# Designing a minibinder for a bacterial pyridoxamine 5'-phosphate oxidase N-terminal domain-containing protein

Target sequence: MHHKPSRKDIHSYLTDLSLAVLATVGSDNTPYTATVFFTTDEDLNFYLMTKSSTQKFLNLEHNKNVALATIDAHTIKTVQVKGTVEKITDTDITTRIVEALAEKSVVGGISYWPPPLSKIQKGEIVVLKITPTWLRYADYSNPSEKEEEVFHQIIP

Starting binder: MSHHHHHHHSSRRIRRRAEEAAEEVLRKLGERIDPNDPDALKYALVALIALLRDDPSLDDDEARQAWKIARDLIRDELERRRRRRRQ

Predicted structure:
């Protein structure tokens, strides 16, 4: 029996994940990828933090279009996203986002981030929000020949 | 003996480690970032990750627990420092 997951189902699934690959485009129109920790809200916006000196952040000053794919070490499920990014600057909002991301980041260390304490400086940490324009969920664990039982476009 | 006795010893150890991490972050962060900066907590939360994630004496659950305790200690101290400055 085929059942399309709701946005709430996708949000619940994403809450158990921590890592994604983010794709950005540089001023030379070439792609760049980086592994990022992420969290989401109930509207399936994605949030990440990074250093303002990283190539992924510098690319975003040129091109706000991004893609993202989640990493799931335990299942053969994915969420793929195309979207636009914006920097969030509100102190209360960004502190809550950083708290959620830090809680995910303190365990299971495959992370190349954050930098050592000695390198953290004022203005160095930026918080980014990715608003999906397209989002697809795939569950390759379904033994089905039908594409609509494996792939589910959630946004739009 | 019950499993509750072991939980008390683990909880005390985790709290002590969290207190040590909070003190280290407050000291070293204050050397680089004004503790009255409204973003100081954000930087402290990030600094705690590096100190606790790689601590070989903590498993993942313990590291998360220590991080939460240290976060609250730092939040309270930064709030105290901001109130004193405004007074």
């Amino acid at each position: 029996m085929h059942h399309k997951p709701s946005r709430k189902d996708i949000h619940s699934y994403l809450t158990d994940l921590s890592l994604a690959v983010l794709a950005t485009v540089g001023s030379d129109n070439t792609p760049y990828t980086a592994t990022v920790f992420f969290t989401t809200d109930e509207d399936l916006n994605f949030y990440l933090m990074t250093k303002s000196s990283t190539q992924k952040f510098l690319n975003l000053e040129h091109n706000k279009n991004v893609a993202l794919a989640t990493i799931d070490a335990h299942t053969i499920k994915t969420v793929q996203v195309k979207g636009t990014v914006e920097k969030i600057t509100d102190t209360d909002i960004t502190t809550r986002i950083v708290e959620a991301l830090a809680e995910k980041s303190v365990v299971g260390g495959i992370s190349y981030w954050p930098p050592p304490l000695s390198k953290i400086q004022k203005g160095e940490i930026v918080v980014l929000k990715i608003t999906p324009t397209w989002l697809r969920y795939a569950d390759y664990s379904n033994p089905s020949e039908k594409e609509e039982e494996v792939f589910h476009q959630i946004i739009p | 003996m019950s499993h509750h006795h072991h939980h008390h010893h683990s909880s005390r150890r985790i709290r002590r480690r969290a207190e040590e991490a909070a003190e280290e972050v407050l000291r070293k962060l204050g050397e680089r970032i004004d503790p009255n900066d409204p973003d100081a907590l954000k930087y402290a939360l990030v600094a705690l990750i590096a100190l606790l994630r790689d601590d070989p004496s903590l498993d993942d659950d313990e590291a998360r627990q220590a991080w939460k305790i240290a976060r609250d200690l730092i939040r309270d101290e930064l709030e105290r420092r901001r109130r004193r400055r405004r007074q």

All structures and binding effects here are model predictions, so experiments could show something different.

## Round 1

What does D37W+Y43M+R53T do to the starting binder?

Prediction: The effect is strongly negative, and the start remains the running best. Originally, the binder's loop residue D37 forms a salt bridge with the target's K122. In helix 2, Y43 lies against the target's I120, K122 and I125 and hydrogen-bonds to the G123 backbone, while R53 meets the target's V106. The model cannot place the variant reliably, and no single mutation can be blamed.

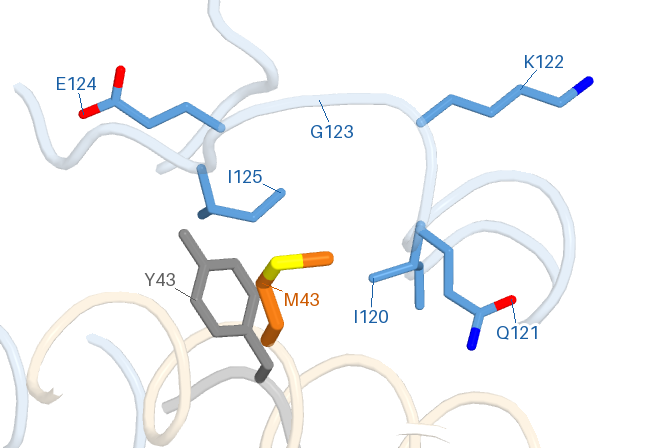
Y43M beside target residues I120 to I125, with the old side chain gray, the new one orange and the target's residues blue. These views use one predicted model apiece and draw its polar contacts as dashes; the text follows the consensus of the predictions, so the two can differ.

## Round 2

How does the binder fare with D39E+W67F?

Prediction: It is predicted to bind better and becomes the running best. In helix 2, the longer E39 keeps the hydrogen bond to the target's T91 and adds packing there. In helix 3, F67 holds on to the target's A102 and E103 but gives up tryptophan's contacts with E99 and V106. The binder's Y43 and R53 also gain hydrogen bonds to the target's backbone, suggesting a closer fit to which either mutation may contribute.

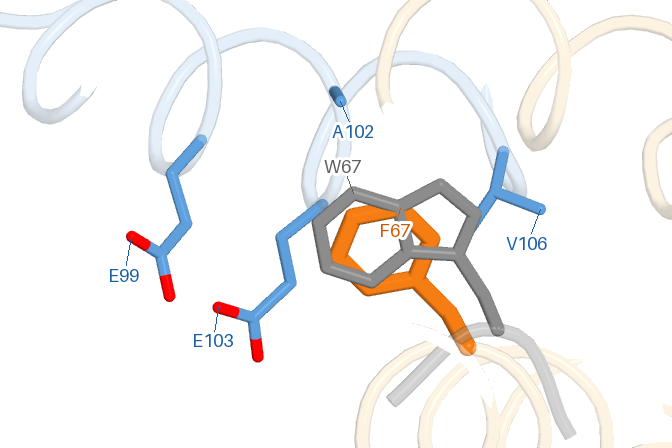
W67F with the target's E99, A102, E103 and V106.

## Round 3

Does K68R, in helix 3, make a difference?

Prediction: Binding is essentially unchanged, so the running best keeps K68. Both side chains form a salt bridge with the target's E103, and arginine also rests against it. The shared positive charge is probably what counts.

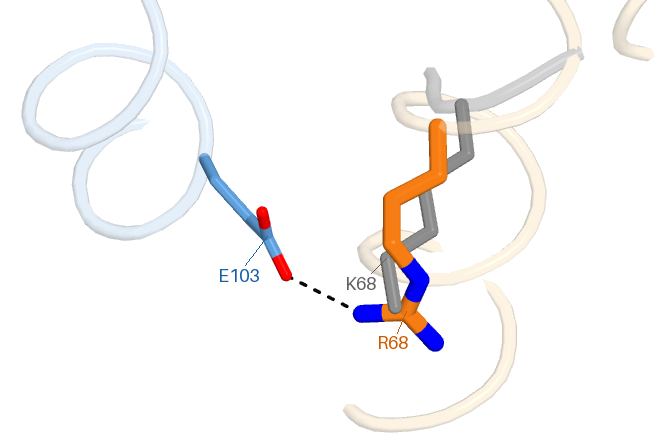
K68R with the target's E103.

## Round 4

What follows from K42G in helix 2?

Prediction: The variant is far less likely to bind, by the model, and is set aside. The binder's K42 hydrogen-bonds to the target's T94 and lays its chain along T94 and V98. With glycine, no dependable binding arrangement emerges. Losing both the amine and the hydrocarbon chain is a plausible cause, and glycine may also loosen the helix.

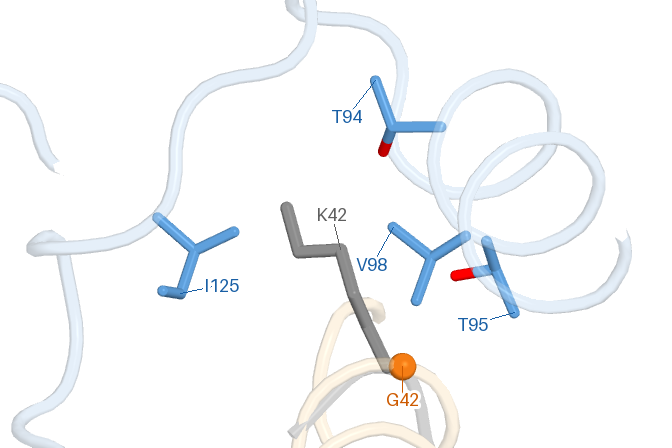
K42G laid onto the earlier design's pose, with the target's T94, T95, V98 and I125.

## Round 5

And what about K42Q+F67W?

Prediction: This pair is predicted to bind much worse and is dropped. The binder's Q42 hydrogen-bonds to the target's I125 backbone in place of lysine's contacts with T94 and V98. W67 meets the target's E99 instead of A102 and E103. The binder settles differently, and its R32 and E39 lose hydrogen bonds to the target's S118 and T91. Since the starting design accommodates W67, suspicion falls mainly on the shorter, uncharged glutamine.

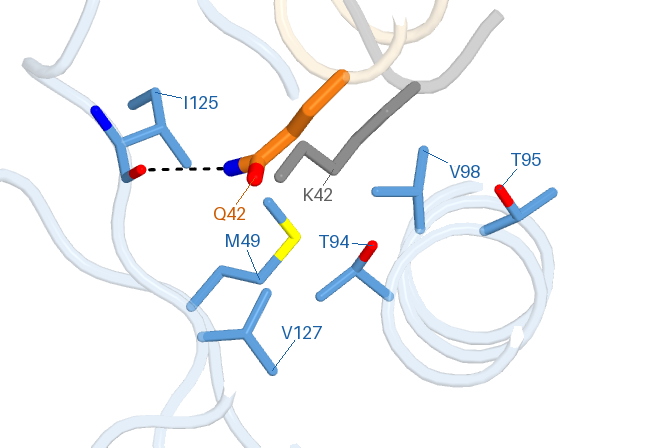
K42Q with the target's M49, T94, T95, V98, I125 and V127.

## Round 6

How does the model respond to A47V in helix 2?

Prediction: The effect is strongly negative, so A47 stays. Valine touches the target's L117 just as alanine does. Elsewhere, despite some new packing, the binder's Y43 and R53 lose hydrogen bonds to the target's I125 and S111 backbones, and R71 loses its salt bridge to the target's E99. Valine branches close to the backbone, which may strain the helix or disturb its seating.

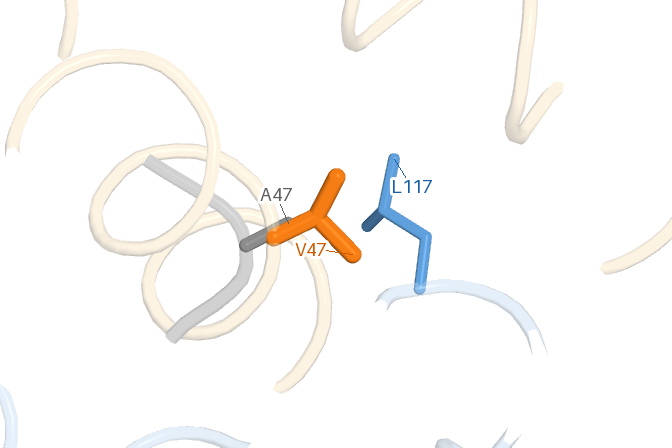
A47V with the target's L117.

## Round 7

What happens with L45K+A63L?

Prediction: Binding becomes far less likely, and the running best stands. The binder's L45, in helix 2, sits against the target's V98 and E99, while A63, in helix 3, only grazes the target's V106 and V107. The variant has no trustworthy placement. Lysine may bring charge into a partly greasy contact, or leucine may crowd the valines.

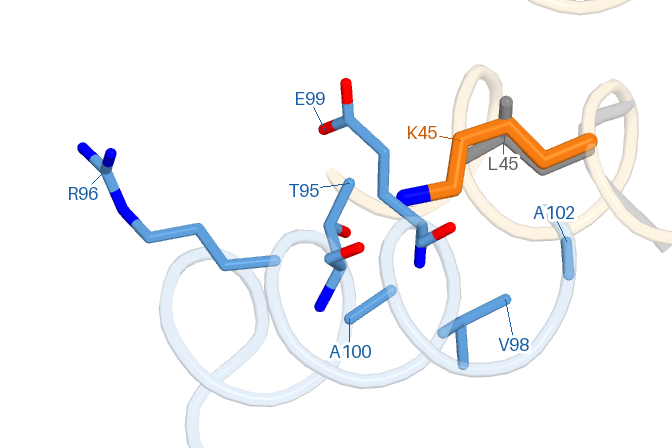
L45K laid onto the earlier design's pose, with the target's T95, R96, V98, E99, A100 and A102.

## Round 8

Where does A47L+L52M, both in helix 2, lead?

Prediction: It is predicted to bind worse and is not kept. The binder's L47 still meets the target's L117, but M52 only skims the target's V106, where leucine makes solid contact. The binder's D54 gains a hydrogen bond to the target's S111, while R32 loses its hold on the target's S118 and I120. The setback is milder than with A47V, so bulk alone seems not to explain position 47.

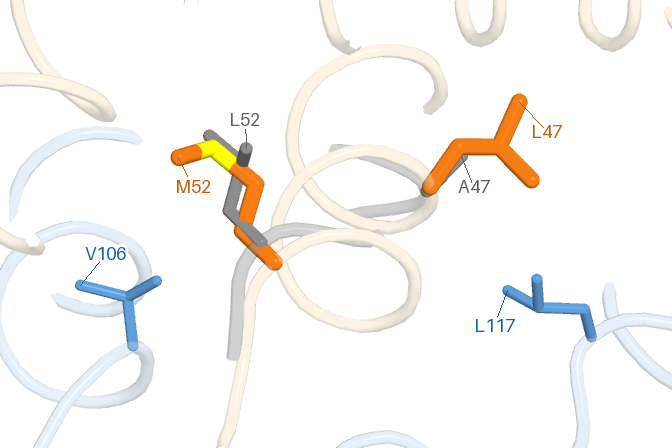
A47L+L52M with the target's V106 and L117.

## Round 9

What is the effect of K42A+L45F?

Prediction: It is strongly negative, and both mutations are discarded. The binder's K42 and L45 together cover the target's T94, V98 and E99, and the model finds no convincing complex for the variant. Alanine suits helices but cannot supply lysine's reach or hydrogen bond, which fits the earlier results at 42. Phenylalanine's own effect remains unknown.

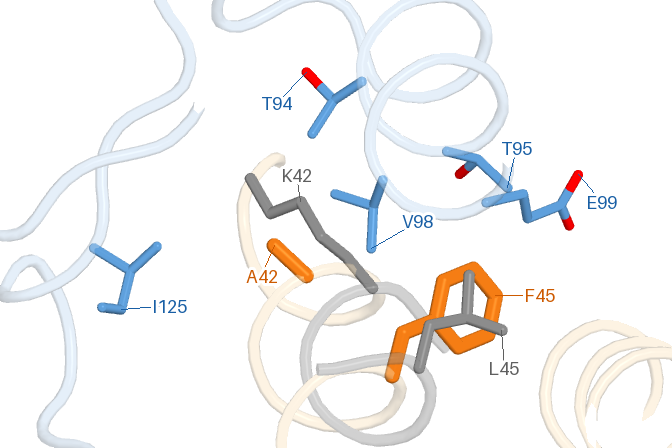
K42A+L45F with the target's T94, T95, V98, E99 and I125.

## Round 10

How does D37Y+A63Y+R75N compare with the running best?

Prediction: It is far less likely to bind, by the model, and is left behind. The binder's Y63 goes well beyond alanine, contacting the target's A102 and V106 and hydrogen-bonding to S105 and the A102 backbone. However, Y37 and N75, the latter in helix 3, make no lasting contact, forfeiting salt bridges to the target's K122 and E99. The binder's K42 also loses its bond to the target's T94. These losses may outweigh the gains, or Y63 may itself displace the binder.

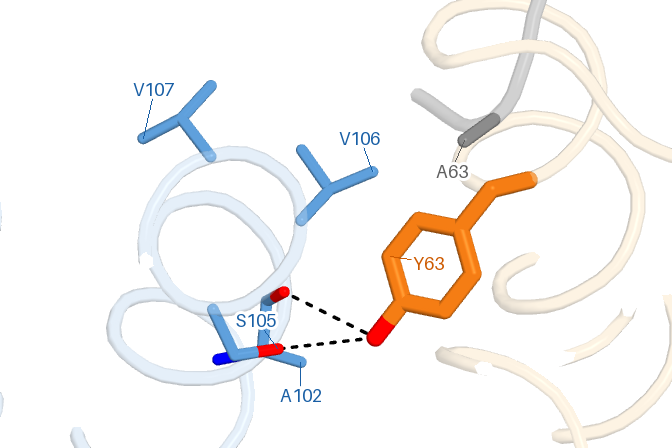
A63Y with the target's A102, S105, V106 and V107.

## Round 11

What comes of K28Q+R32V+K68R?

Prediction: The effect is positive, and this becomes the running best. In helix 1, Q28 only brushes the target's L117, as lysine does. V32 trades arginine's hydrogen bonds to the target's S118 and I120 backbones for packing against L117 and Q121, and the binder's neighboring I33 now reaches the target's K122. R68 keeps the salt bridge to the target's E103, while Y43 loses some backbone hydrogen bonds. Because K68R alone is neutral, helix 1 probably supplies the gain, perhaps through valine's nonpolar contact, though neither mutation there is tested alone.

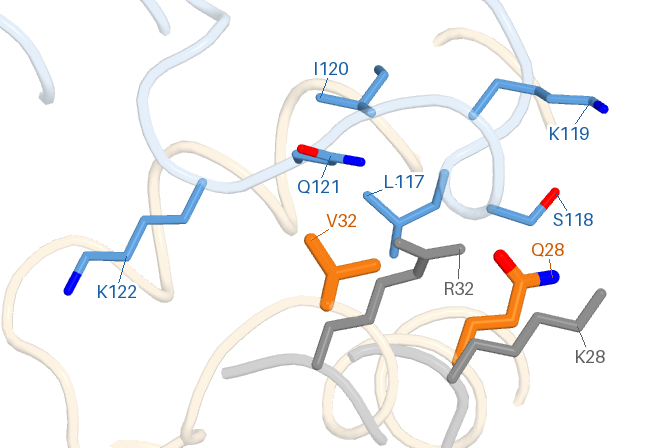
R32V+K28Q with target residues L117 to K122.

## Round 12

What does R53Y do in helix 2?

Prediction: The binder is predicted to bind much worse, so R53 remains. Arginine lies against the target's V106 and S111 and hydrogen-bonds to the backbone of loop residues I110, S111 and W113. Tyrosine turns instead to the target's A102, S105 and V106, bonding to the A102 backbone. Arginine's long reach and fan of hydrogen-bond donors apparently secure the loop in a way one hydroxyl cannot.

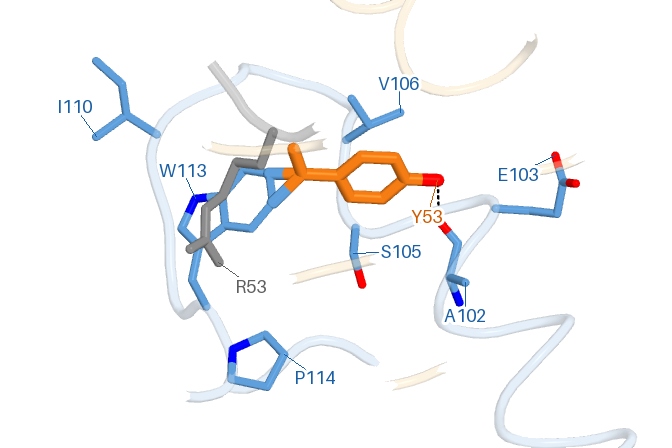
R53Y with the target's A102, E103, S105, V106, I110, W113 and P114.

## Round 13

How does V32L+I49V+F67T turn out?

Prediction: Binding is much less likely, and the running best is unchanged. The binder's L32 leaves the target's L117 and Q121 and only grazes I120 and K122. In helix 2, V49 keeps the target's P114 but exchanges A102 and S105 for V98. T67 hardly reaches the target's E99, abandoning the ring's contacts with A102 and E103. The binder moves, and its D37 and E39 lose their links to the target's K122 and T91. Any of the mutations could drive this.

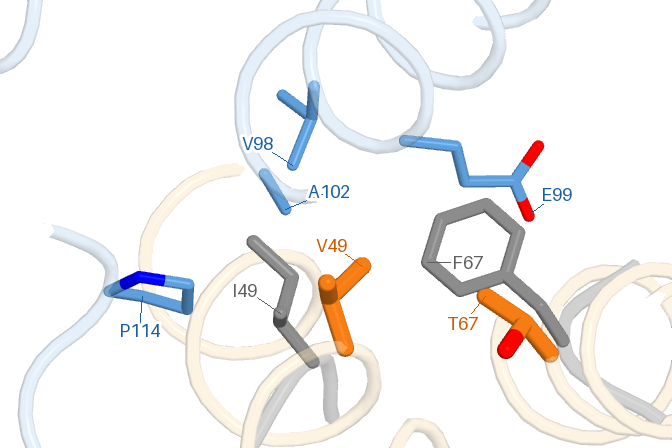
I49V+F67T, with the old binder laid onto the new pose, beside the target's V98, E99, A102 and P114.

## Round 14

What should we expect from R53W+F67A?

Prediction: The effect is strongly negative, and neither mutation is carried forward. The model cannot settle on how this variant docks. Tryptophan probably cannot reproduce the binder's R53 bonds to the target's loop, and alanine lacks the ring that covers the target's A102 and E103. Round 12 suggests that losing arginine could be enough.

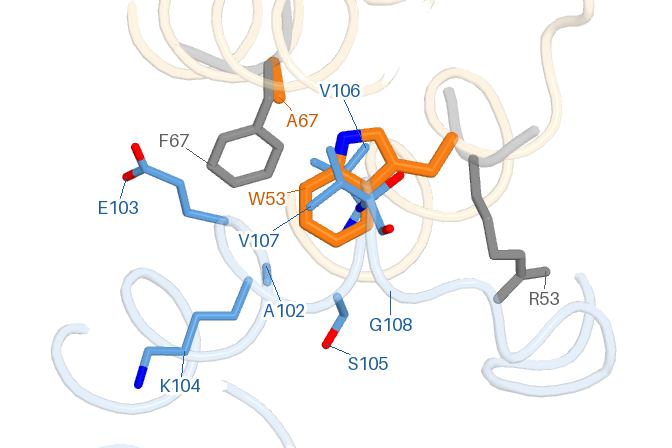
R53W+F67A laid onto the earlier design's pose, with target residues A102 to G108.

## Round 15

What does I49A do in helix 2?

Prediction: The variant is more likely to bind, by the model, and becomes the running best. Isoleucine touches the target's A102, S105 and P114, whereas alanine retains only A102. The binder's L45 also loses contact with the target's V98. These contacts do not explain the gain, though alanine may relieve crowding or steady the helix.

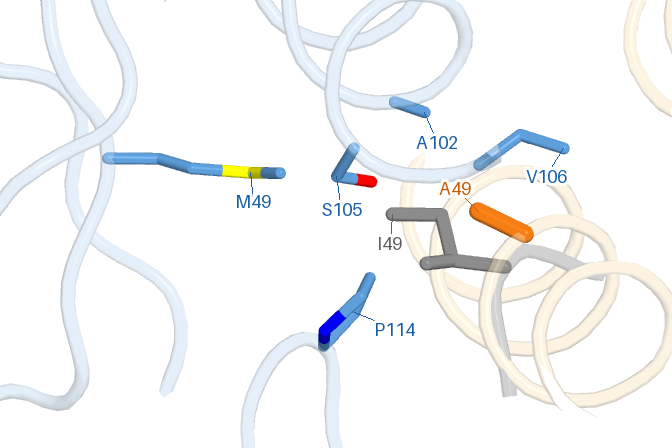
I49A with the target's M49, A102, S105, V106 and P114.

## What this target wants

The best design overall carries K28Q+R32V+D39E+I49A+W67F+K68R. It is predicted to bind far better than the start, and the model is confident in its interface.

Final binder: MSHHHHHHHSSRRIRRRAEEAAEEVLRQLGEVIDPNDPEALKYALVALAALLRDDPSLDDDEARQAFRIARDLIRDELERRRRRRRQ

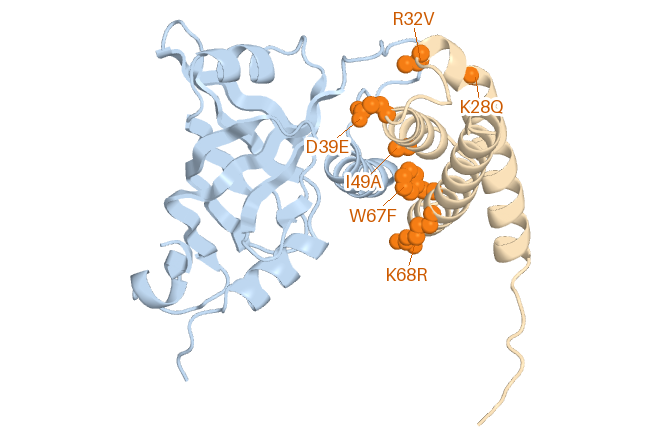
The whole final complex, with the target pale blue, the binder pale orange and side chains that differ from the start as orange spheres.

The predictions favor a binder anchored by helix 2, with lysine at 42 against the target's T94 and V98, arginine at 53 bonding to the target's loop backbone, and alanine at 47 and 49. The binder's Y43, L45 and V46 add packing, though their individual importance is untested.

With less certainty, since these positions change only in combination, the predictions favor valine at 32 near the target's L117, glutamate at 39 beside the target's T91, and phenylalanine at 67 over the target's A102 and E103. The best design also keeps complementary charges: D37 faces the target's K122, while R68, R71 and R75 face the target's E99 and E103. Lysine appears to serve equally well at 68.

The predictions argue against shortening K42, putting an aromatic ring at 53, or placing valine at 47. They also caution against enlarging a side chain simply to add contacts, since the larger residue does not always give the better modelled fit.